Scientist: The target is a bacterial DGC domain protein: MEPVKVGVISCSGEDCLGGTISRLATRKILERIRLGESVTICLPLFIAGGEEERVFATLFPTITVDGCGKWCAKRATEELSGKVSDTVQVSDIIGQEAAESPVLSTRNLSKEHLEMVDKVAEQIRVKLDRLVDENK

The starting minibinder is: SWWIDILKEAQYFDFSDEQKQRILEVFKKAWKEDRDEEDVPTIERVFSKMGIKEKEYLDMINN

Computed backbone of the complex, before any changes:
């Protein structure tokens, strides 16, 4: 029996902490926490893609992870592919002021930043596990 | 605009001419639906870097 896979798409924000946390938490899900049960596509490839890329959210129940109130991952997914099954908004988890703060470096994450990544990753994991169970 | 960060990330990809045209068509629609004139310098810079012809993105911005 083929395993159920859930899509996890992070936002493209590059200048703020919320965007950085979004991408790091998503990477942690894909590479460690739910390796084998998660798949992704980056937003530029999604925009540039053809039919093969544009069916992503129709093939996989999909969680979008957005770093701020622009909702770029959710909006792009719904516009280009299909229904978003669930969402994670980083600013709801770490606070809007923190999410909008500038990022100075990602090379040496502080303990606080690592804790934020873990908090967001746990929210993604909970939603991912529910979607896996619902689609068995 | 919700899509401007996606455009800024796209500049780092090596897209084919066909892929670039798909990007332009998506952002034409997004611009019409969520116009923000403060984004114009970024739109011009990134599309120029991607090799999209000036006439095409100026037509987008001005329409």
């Amino acid at each position: 029996m083929e395993p159920v896979k859930v899509g996890v798409i992070s936002c493209s924000g590059e200048d703020c902490l919320g965007g950085t946390i979004s991408r790091l938490a998503t990477r942690k899900i894909l590479e460690r926490i739910r390796l084998g049960e998660s798949v992704t596509i980056c937003l530029p490839l999604f925009i540039a893609g053809g039919e093969e890329e544009r069916v992503f959210a129709t093939l996989f129940p999909t969680i979008t992870v957005d770093g701020c109130g622009k909702w770029c991952a959710k909006r792009a997914t719904e516009e280009l592919s299909g229904k978003v099954s669930d969402t994670v908004q980083v600013s709801d988890i770490i606070g809007q002021e923190a999410a909008e703060s500038p990022v100075l470096s990602t090379r040496n994450l502080s303990k606080e930043h690592l804790e934020m990544v873990d908090k967001v990753a746990e929210q993604i994991r909970v939603k991912l596990d529910r979607l896996v169970d619902e689609n068995k | 605009s919700w899509w401007i960060d996606i455009l800024k990330e796209a500049q780092y990809f090596d897209f084919s001419d066909e892929q670039k045209q798909r990007i332009l068509e998506v952002f034409k629609k997004a611009w019409k639906e969520d116009r923000d004139e403060e984004d114009v310098p970024t739109i011009e810079r990134v599309f120029s870097k991607m090799g999209i012809k000036e006439k095409e993105y100026l037509d987008m911005i001005n329409n």

Colleague: All structures and binding effects here are computed, not measured.

Scientist: Binder Lys8, in helix 1, forms a salt bridge with target Asp15. What does Lys8Ser do?

Colleague: Predicted binding is about the same, so the starting design remains the reference, our best so far and the basis for each variant. Serine loses the bridge and only grazes target Glu14, suggesting that this charge pair is dispensable.

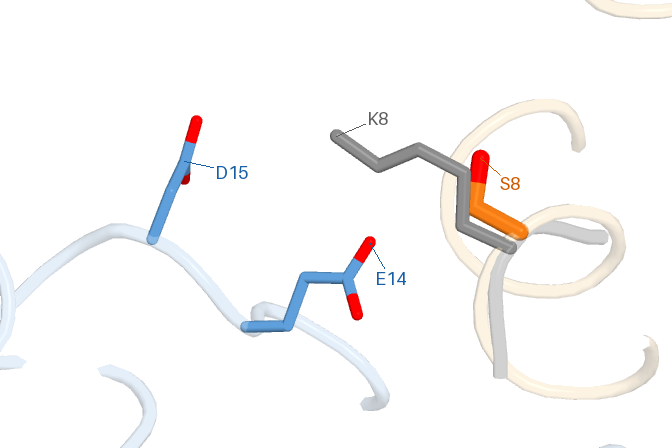
Lys8Ser near target Glu14 and Asp15, with the old side chain gray, the new one orange and target residues blue. Here and below, any dashes link polar atoms that lie close in one sampled model; the text follows the consensus of the predictions, so the two can differ.

Scientist: In helix 2, binder Arg22 lies against target Ala48, Gly49 and Gly50, hydrogen bonding to the Ala48 backbone. What about Arg22Thr?

Colleague: The mutation is computed to be neutral and is not kept. Threonine retains only the packing against Ala48, so arginine's longer reach apparently adds little.

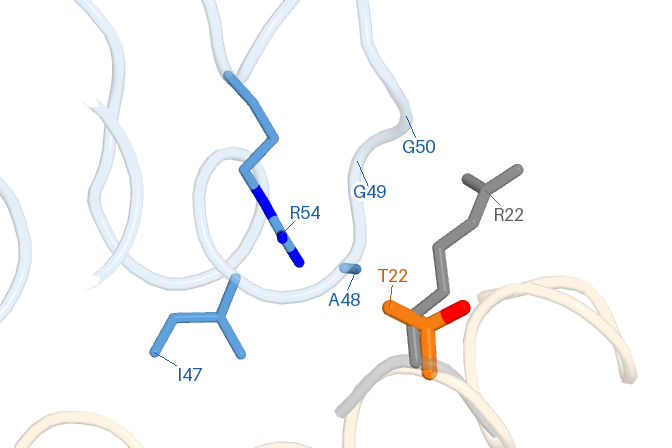
Arg22Thr beside target Ile47, Ala48, Gly49, Gly50 and Arg54.

Scientist: Binder Ala30, also in helix 2, has no stable contact with the target. How does Ala30Trp fare?

Colleague: This variant is predicted to bind better and becomes the reference. Tryptophan reaches target Ile47, Ala76, Glu79 and Leu80, although binder Ile6 loses contact with target Pro44. The broad ring probably covers a largely nonpolar patch beyond alanine's reach.

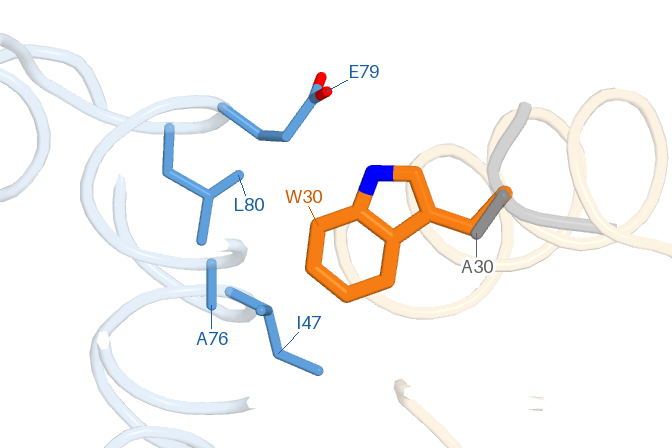
Ala30Trp with target Ile47, Ala76, Glu79 and Leu80.

Scientist: Binder Ala10, in helix 1, rests against target Pro44. What happens with Ala10Met?

Colleague: It is computed to be favorable and joins Trp30 in the reference. Methionine touches both Pro44 and Ile47 of the target, likely filling out the hydrophobic interface. Elsewhere, binder Glu9 gains a salt bridge to target Arg23, and binder Arg22 picks up target Gly50.

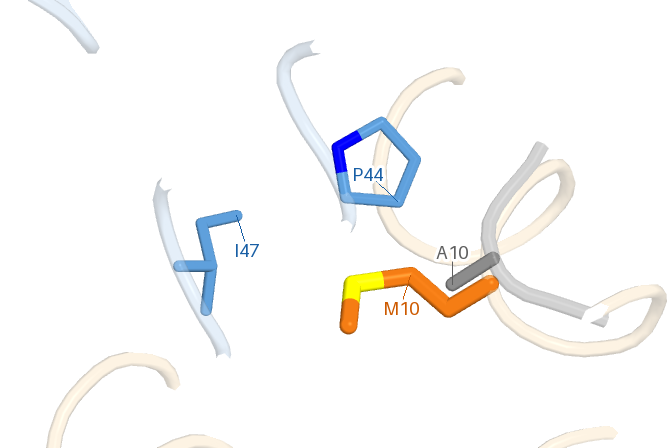
Ala10Met with target Pro44 and Ile47.

Scientist: Binder Phe27 meets target Ile47 from helix 2. And Phe27Val?

Colleague: The variant is predicted to bind worse, so Phe27 stays. Valine makes no lasting target contact, presumably because it is too short. Binder Trp30 also gains a hydrogen bond to target Glu79 while losing its packing against target Ala76.

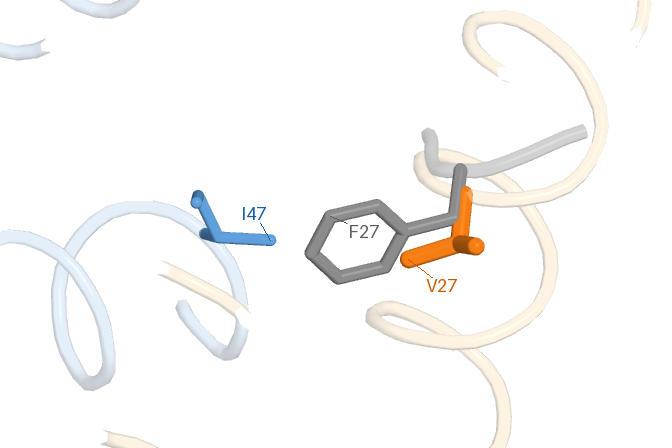
Phe27Val beside target Ile47.

Scientist: Binder Phe15 sits in the loop after helix 1, against target Ala48. What does Phe15Asn do?

Colleague: That is computed to be strongly unfavorable and is dropped. Asparagine hardly reaches Ala48, and binder Ile6, Glu9 and Phe13 lose their contacts with target Ser12, Arg23 and Leu45, respectively. A small polar group probably suits this nonpolar spot poorly, and the ring may also brace neighboring binder residues.

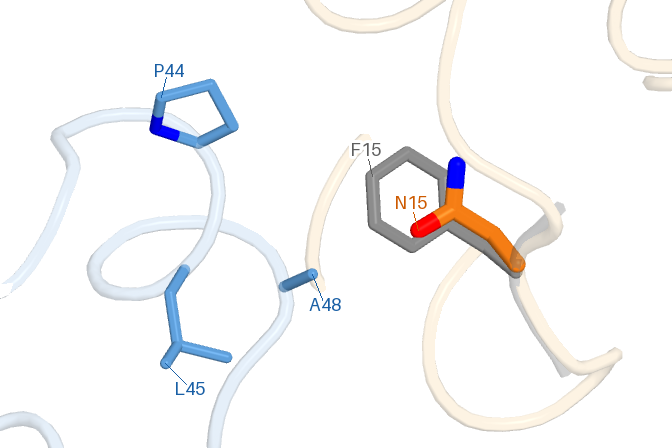
Phe15Asn with target Pro44, Leu45 and Ala48.

Scientist: Binder Met10 now spans target Pro44 and Ile47. How about Met10Ser?

Colleague: Predicted binding is worse, and the reference keeps methionine. Serine only brushes Pro44, and the bridge from binder Glu9 to target Arg23 disappears, though binder Phe15 gains target Leu45. With both alanine and serine behind methionine, the position seems to reward nonpolar length.

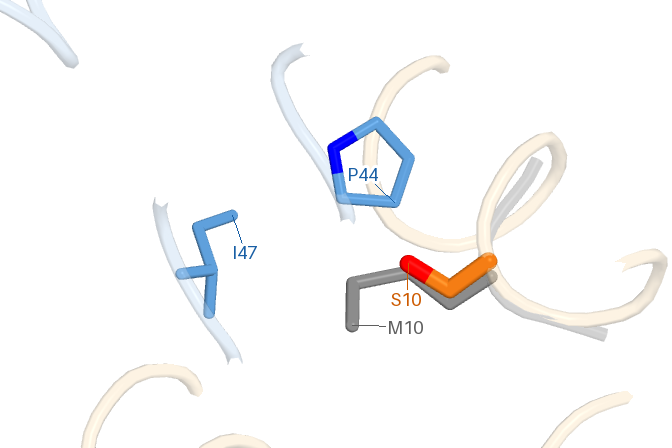
Met10Ser with target Pro44 and Ile47.

Scientist: Binder Met60, in helix 4, makes no consistent target contact. What comes of Met60Phe?

Colleague: Computed binding is essentially unchanged, so the reference stands. Phenylalanine does not engage the target either. The bridge between binder Glu9 and target Arg23 is lost here too, which suggests it is not decisive alone.

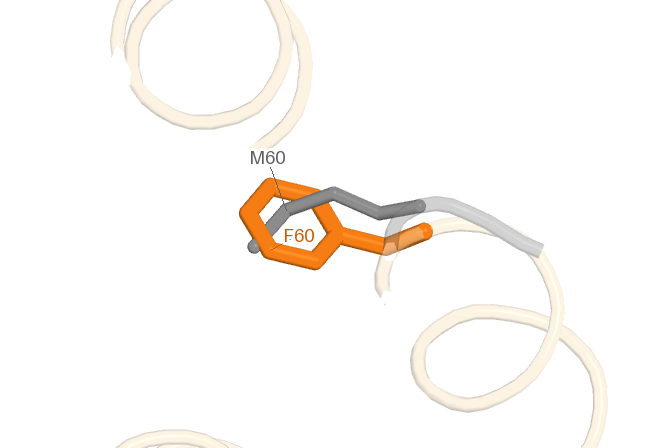
Met60Phe, with no target residue close enough to draw.

Scientist: Back at binder Phe15 and its contact with target Ala48, what about Phe15Leu?

Colleague: It is computed to be unfavorable, though less so than asparagine, and Phe15 remains. Leucine makes only glancing contact with Ala48. Nonpolar character seems to help, but the ring's size or shape apparently matters too.

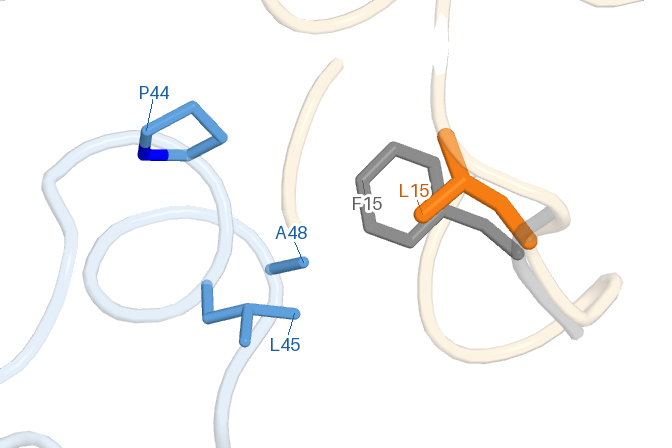
Phe15Leu with target Pro44, Leu45 and Ala48.

Scientist: Consider Ser1Leu/Arg22Glu/Glu33Asn. Binder Ser1, at the chain's start, grazes target Lys70. In helix 2, Arg22 contacts target Ala48 through Gly50, and Glu33 lies near the similarly charged target Glu79.

Colleague: This variant is predicted to bind far worse and is set aside. It cannot be placed reliably on the target, so there are no new contacts to interpret. Threonine is tolerated at position 22, making the loss of arginine alone an unlikely explanation. The new negative charge could matter, but so could either other mutation.

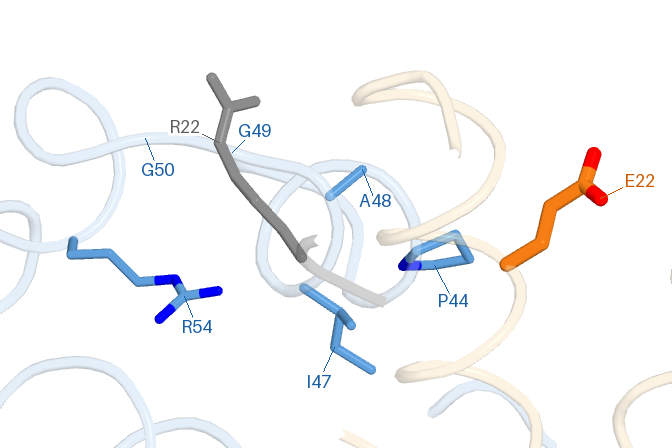
Arg22Glu, with the variant overlaid on the reference pose, near target Pro44, Ile47, Ala48, Gly49, Gly50 and Arg54.

Scientist: Binder Trp30 covers target Ile47, Ala76, Glu79 and Leu80. What does Trp30Met give?

Colleague: Worse predicted binding, so tryptophan stays. Methionine merely skims Glu79. Like alanine, it seems to lack the breadth to cover this patch.

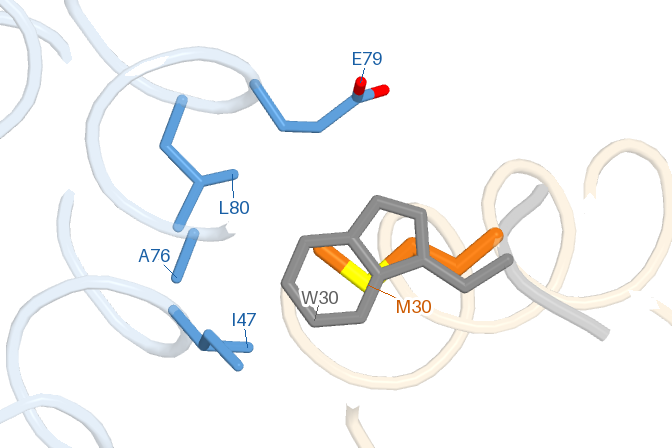
Trp30Met with target Ile47, Ala76, Glu79 and Leu80.

Scientist: Binder Asp5, in helix 1, forms a salt bridge with target Lys70 but sits near the negative target Asp15. And Asp5Tyr?

Colleague: The computed effect is neutral, and Asp5 is retained. Tyrosine lies against target Gly13, Asp15 and Lys70. Added packing and relief from repulsion may offset the lost bridge.

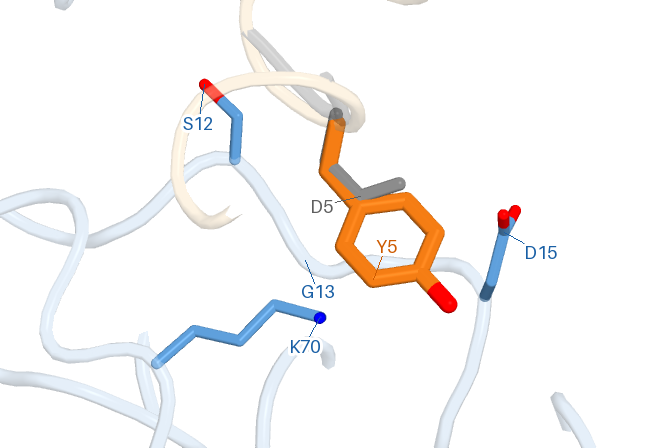
Asp5Tyr with target Ser12, Gly13, Asp15 and Lys70.

Scientist: What about Glu9Asp/Met60Phe/Ile61Leu? Binder Glu9, in helix 1, touches target Ser12 and Pro44, with a hydrogen bond to Ser12 and a salt bridge to Arg23. Binder Met60 and Ile61, in helix 4, have no stable target contacts.

Colleague: The combination is computed to be favorable, and all three mutations enter the reference. Asp9 keeps the Ser12 and Arg23 interactions, loses Pro44 and sits near the like charge of target Glu14. Phe60 and Leu61 stay off the interface. These contacts do not explain the gain. Met60Phe alone is neutral, and neither other mutation is isolated, so the credit belongs to the set.

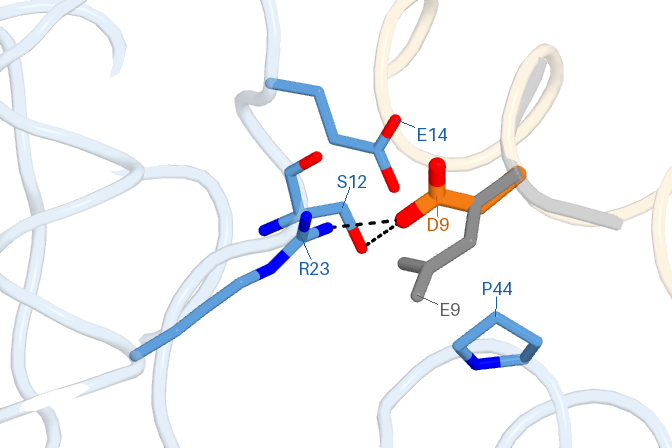
Glu9Asp with target Ser12, Glu14, Arg23 and Pro44.

Scientist: Binder Ser16 is a loop residue without a regular target partner. How does Ser16Asp do?

Colleague: It is predicted to bind about equally well and is not adopted. Aspartate finds no partner either, which may explain the indifference, although binder Ile6 loses contact with target Ser12.

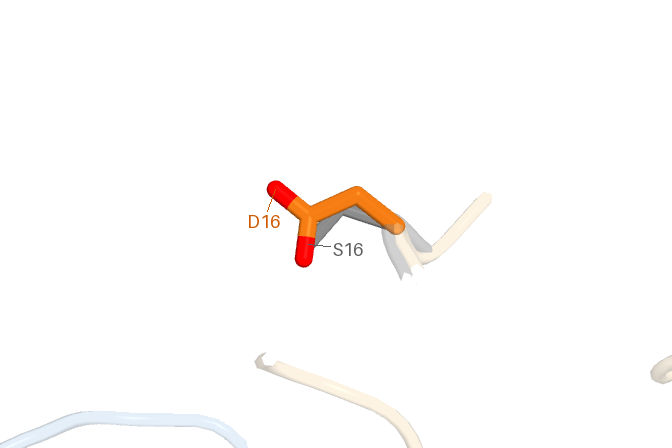
Ser16Asp, with no target residue near enough to show.

Scientist: Binder Gln21, in helix 2, also lacks a lasting target contact. What about Gln21Glu?

Colleague: Predicted binding hardly moves, leaving the reference as it is. Glutamate remains clear of the target, so its charge probably has little to act on.

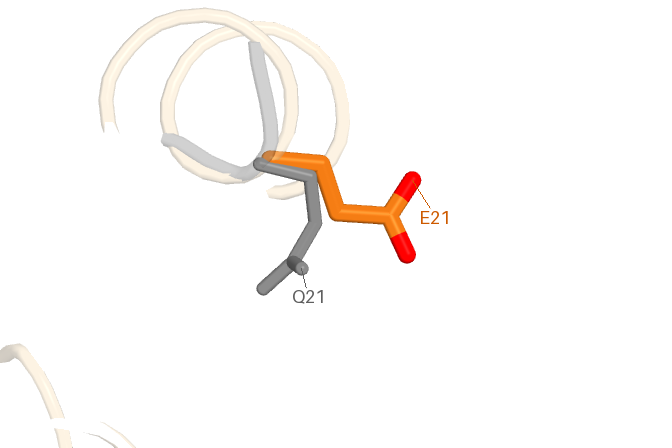
Gln21Glu, with no target residue within drawing range.

Scientist: Binder Pro41 sits in helix 3, off the interface. What does Pro41Lys do?

Colleague: The mutation is computed to be unfavorable, so proline stays. Lysine makes no stable target contact, and binder Phe15 gains target Pro44, neither of which explains the decline. Proline's rigid backbone might help shape the binder.

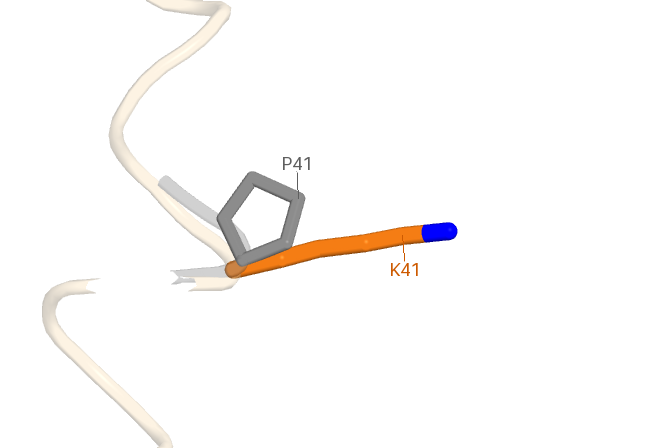
Pro41Lys, with no target residue close enough to appear.

Scientist: And Ser16Asp/Trp31Tyr/Lys49Ser? These binder residues lie in the loop, helix 2 and helix 3, respectively, and none consistently touches the target.

Colleague: This variant is predicted to bind worse and is not kept. The new residues also stay off the target, while binder Phe15 gains target Pro44, so the contacts offer no clear cause. Since Ser16Asp alone is neutral, the other mutations or the combination may disturb the binder's fold.

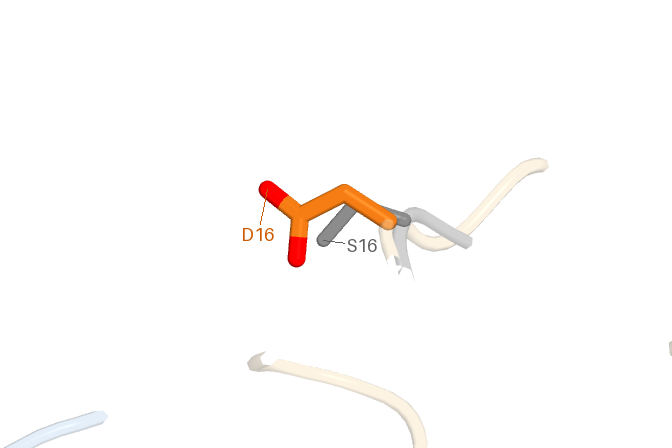
Ser16Asp within Ser16Asp/Trp31Tyr/Lys49Ser, with no target residue near enough to draw.

Scientist: Which design comes out best overall?

Colleague: The one carrying Glu9Asp/Ala10Met/Ala30Trp/Met60Phe/Ile61Leu, which has a confidently modelled interface and is predicted to bind far better than the start: SWWIDILKDMQYFDFSDEQKQRILEVFKKWWKEDRDEEDVPTIERVFSKMGIKEKEYLDFLNN

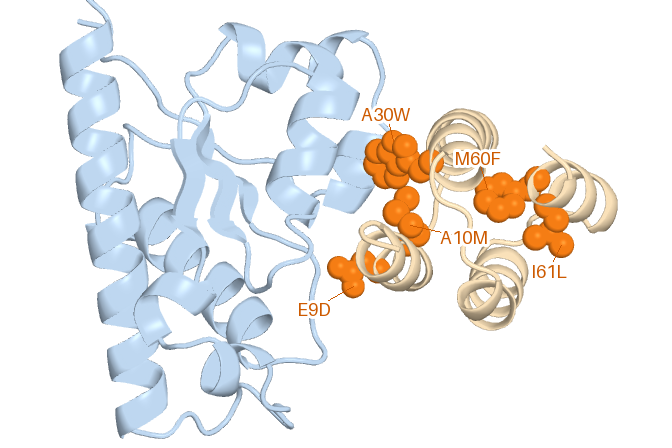
The final complex, with the target pale blue, the binder pale orange and side chains that differ from the start as orange spheres.

Scientist: So what does this target want from a binder?

Colleague: The predictions favor large nonpolar side chains over target Pro44, Ile47 and Ala48, extending toward Ala76 and Leu80. On the binder, that means a long methionine at 10, phenylalanines at 15 and 27, and a broad tryptophan at 30. Binder Trp2, Ile6, Phe13, Ile23 and Val26 add further packing, though no variant tests them.

Polar positions look more forgiving, with binder positions 5, 8 and 22 each tolerating an uncharged replacement. At binder position 9, either acidic residue reaches target Ser12 and Arg23, and aspartate is favored as part of the set with Phe60 and Leu61.

The predictions argue against Ser1Leu/Arg22Glu/Glu33Asn as a group, and against assuming that residues off the interface, such as binder Pro41, can change freely. Most consistently, they disfavor smaller or polar side chains at binder positions 10 and 15, and smaller ones at 27 and 30, even when these are hydrophobic.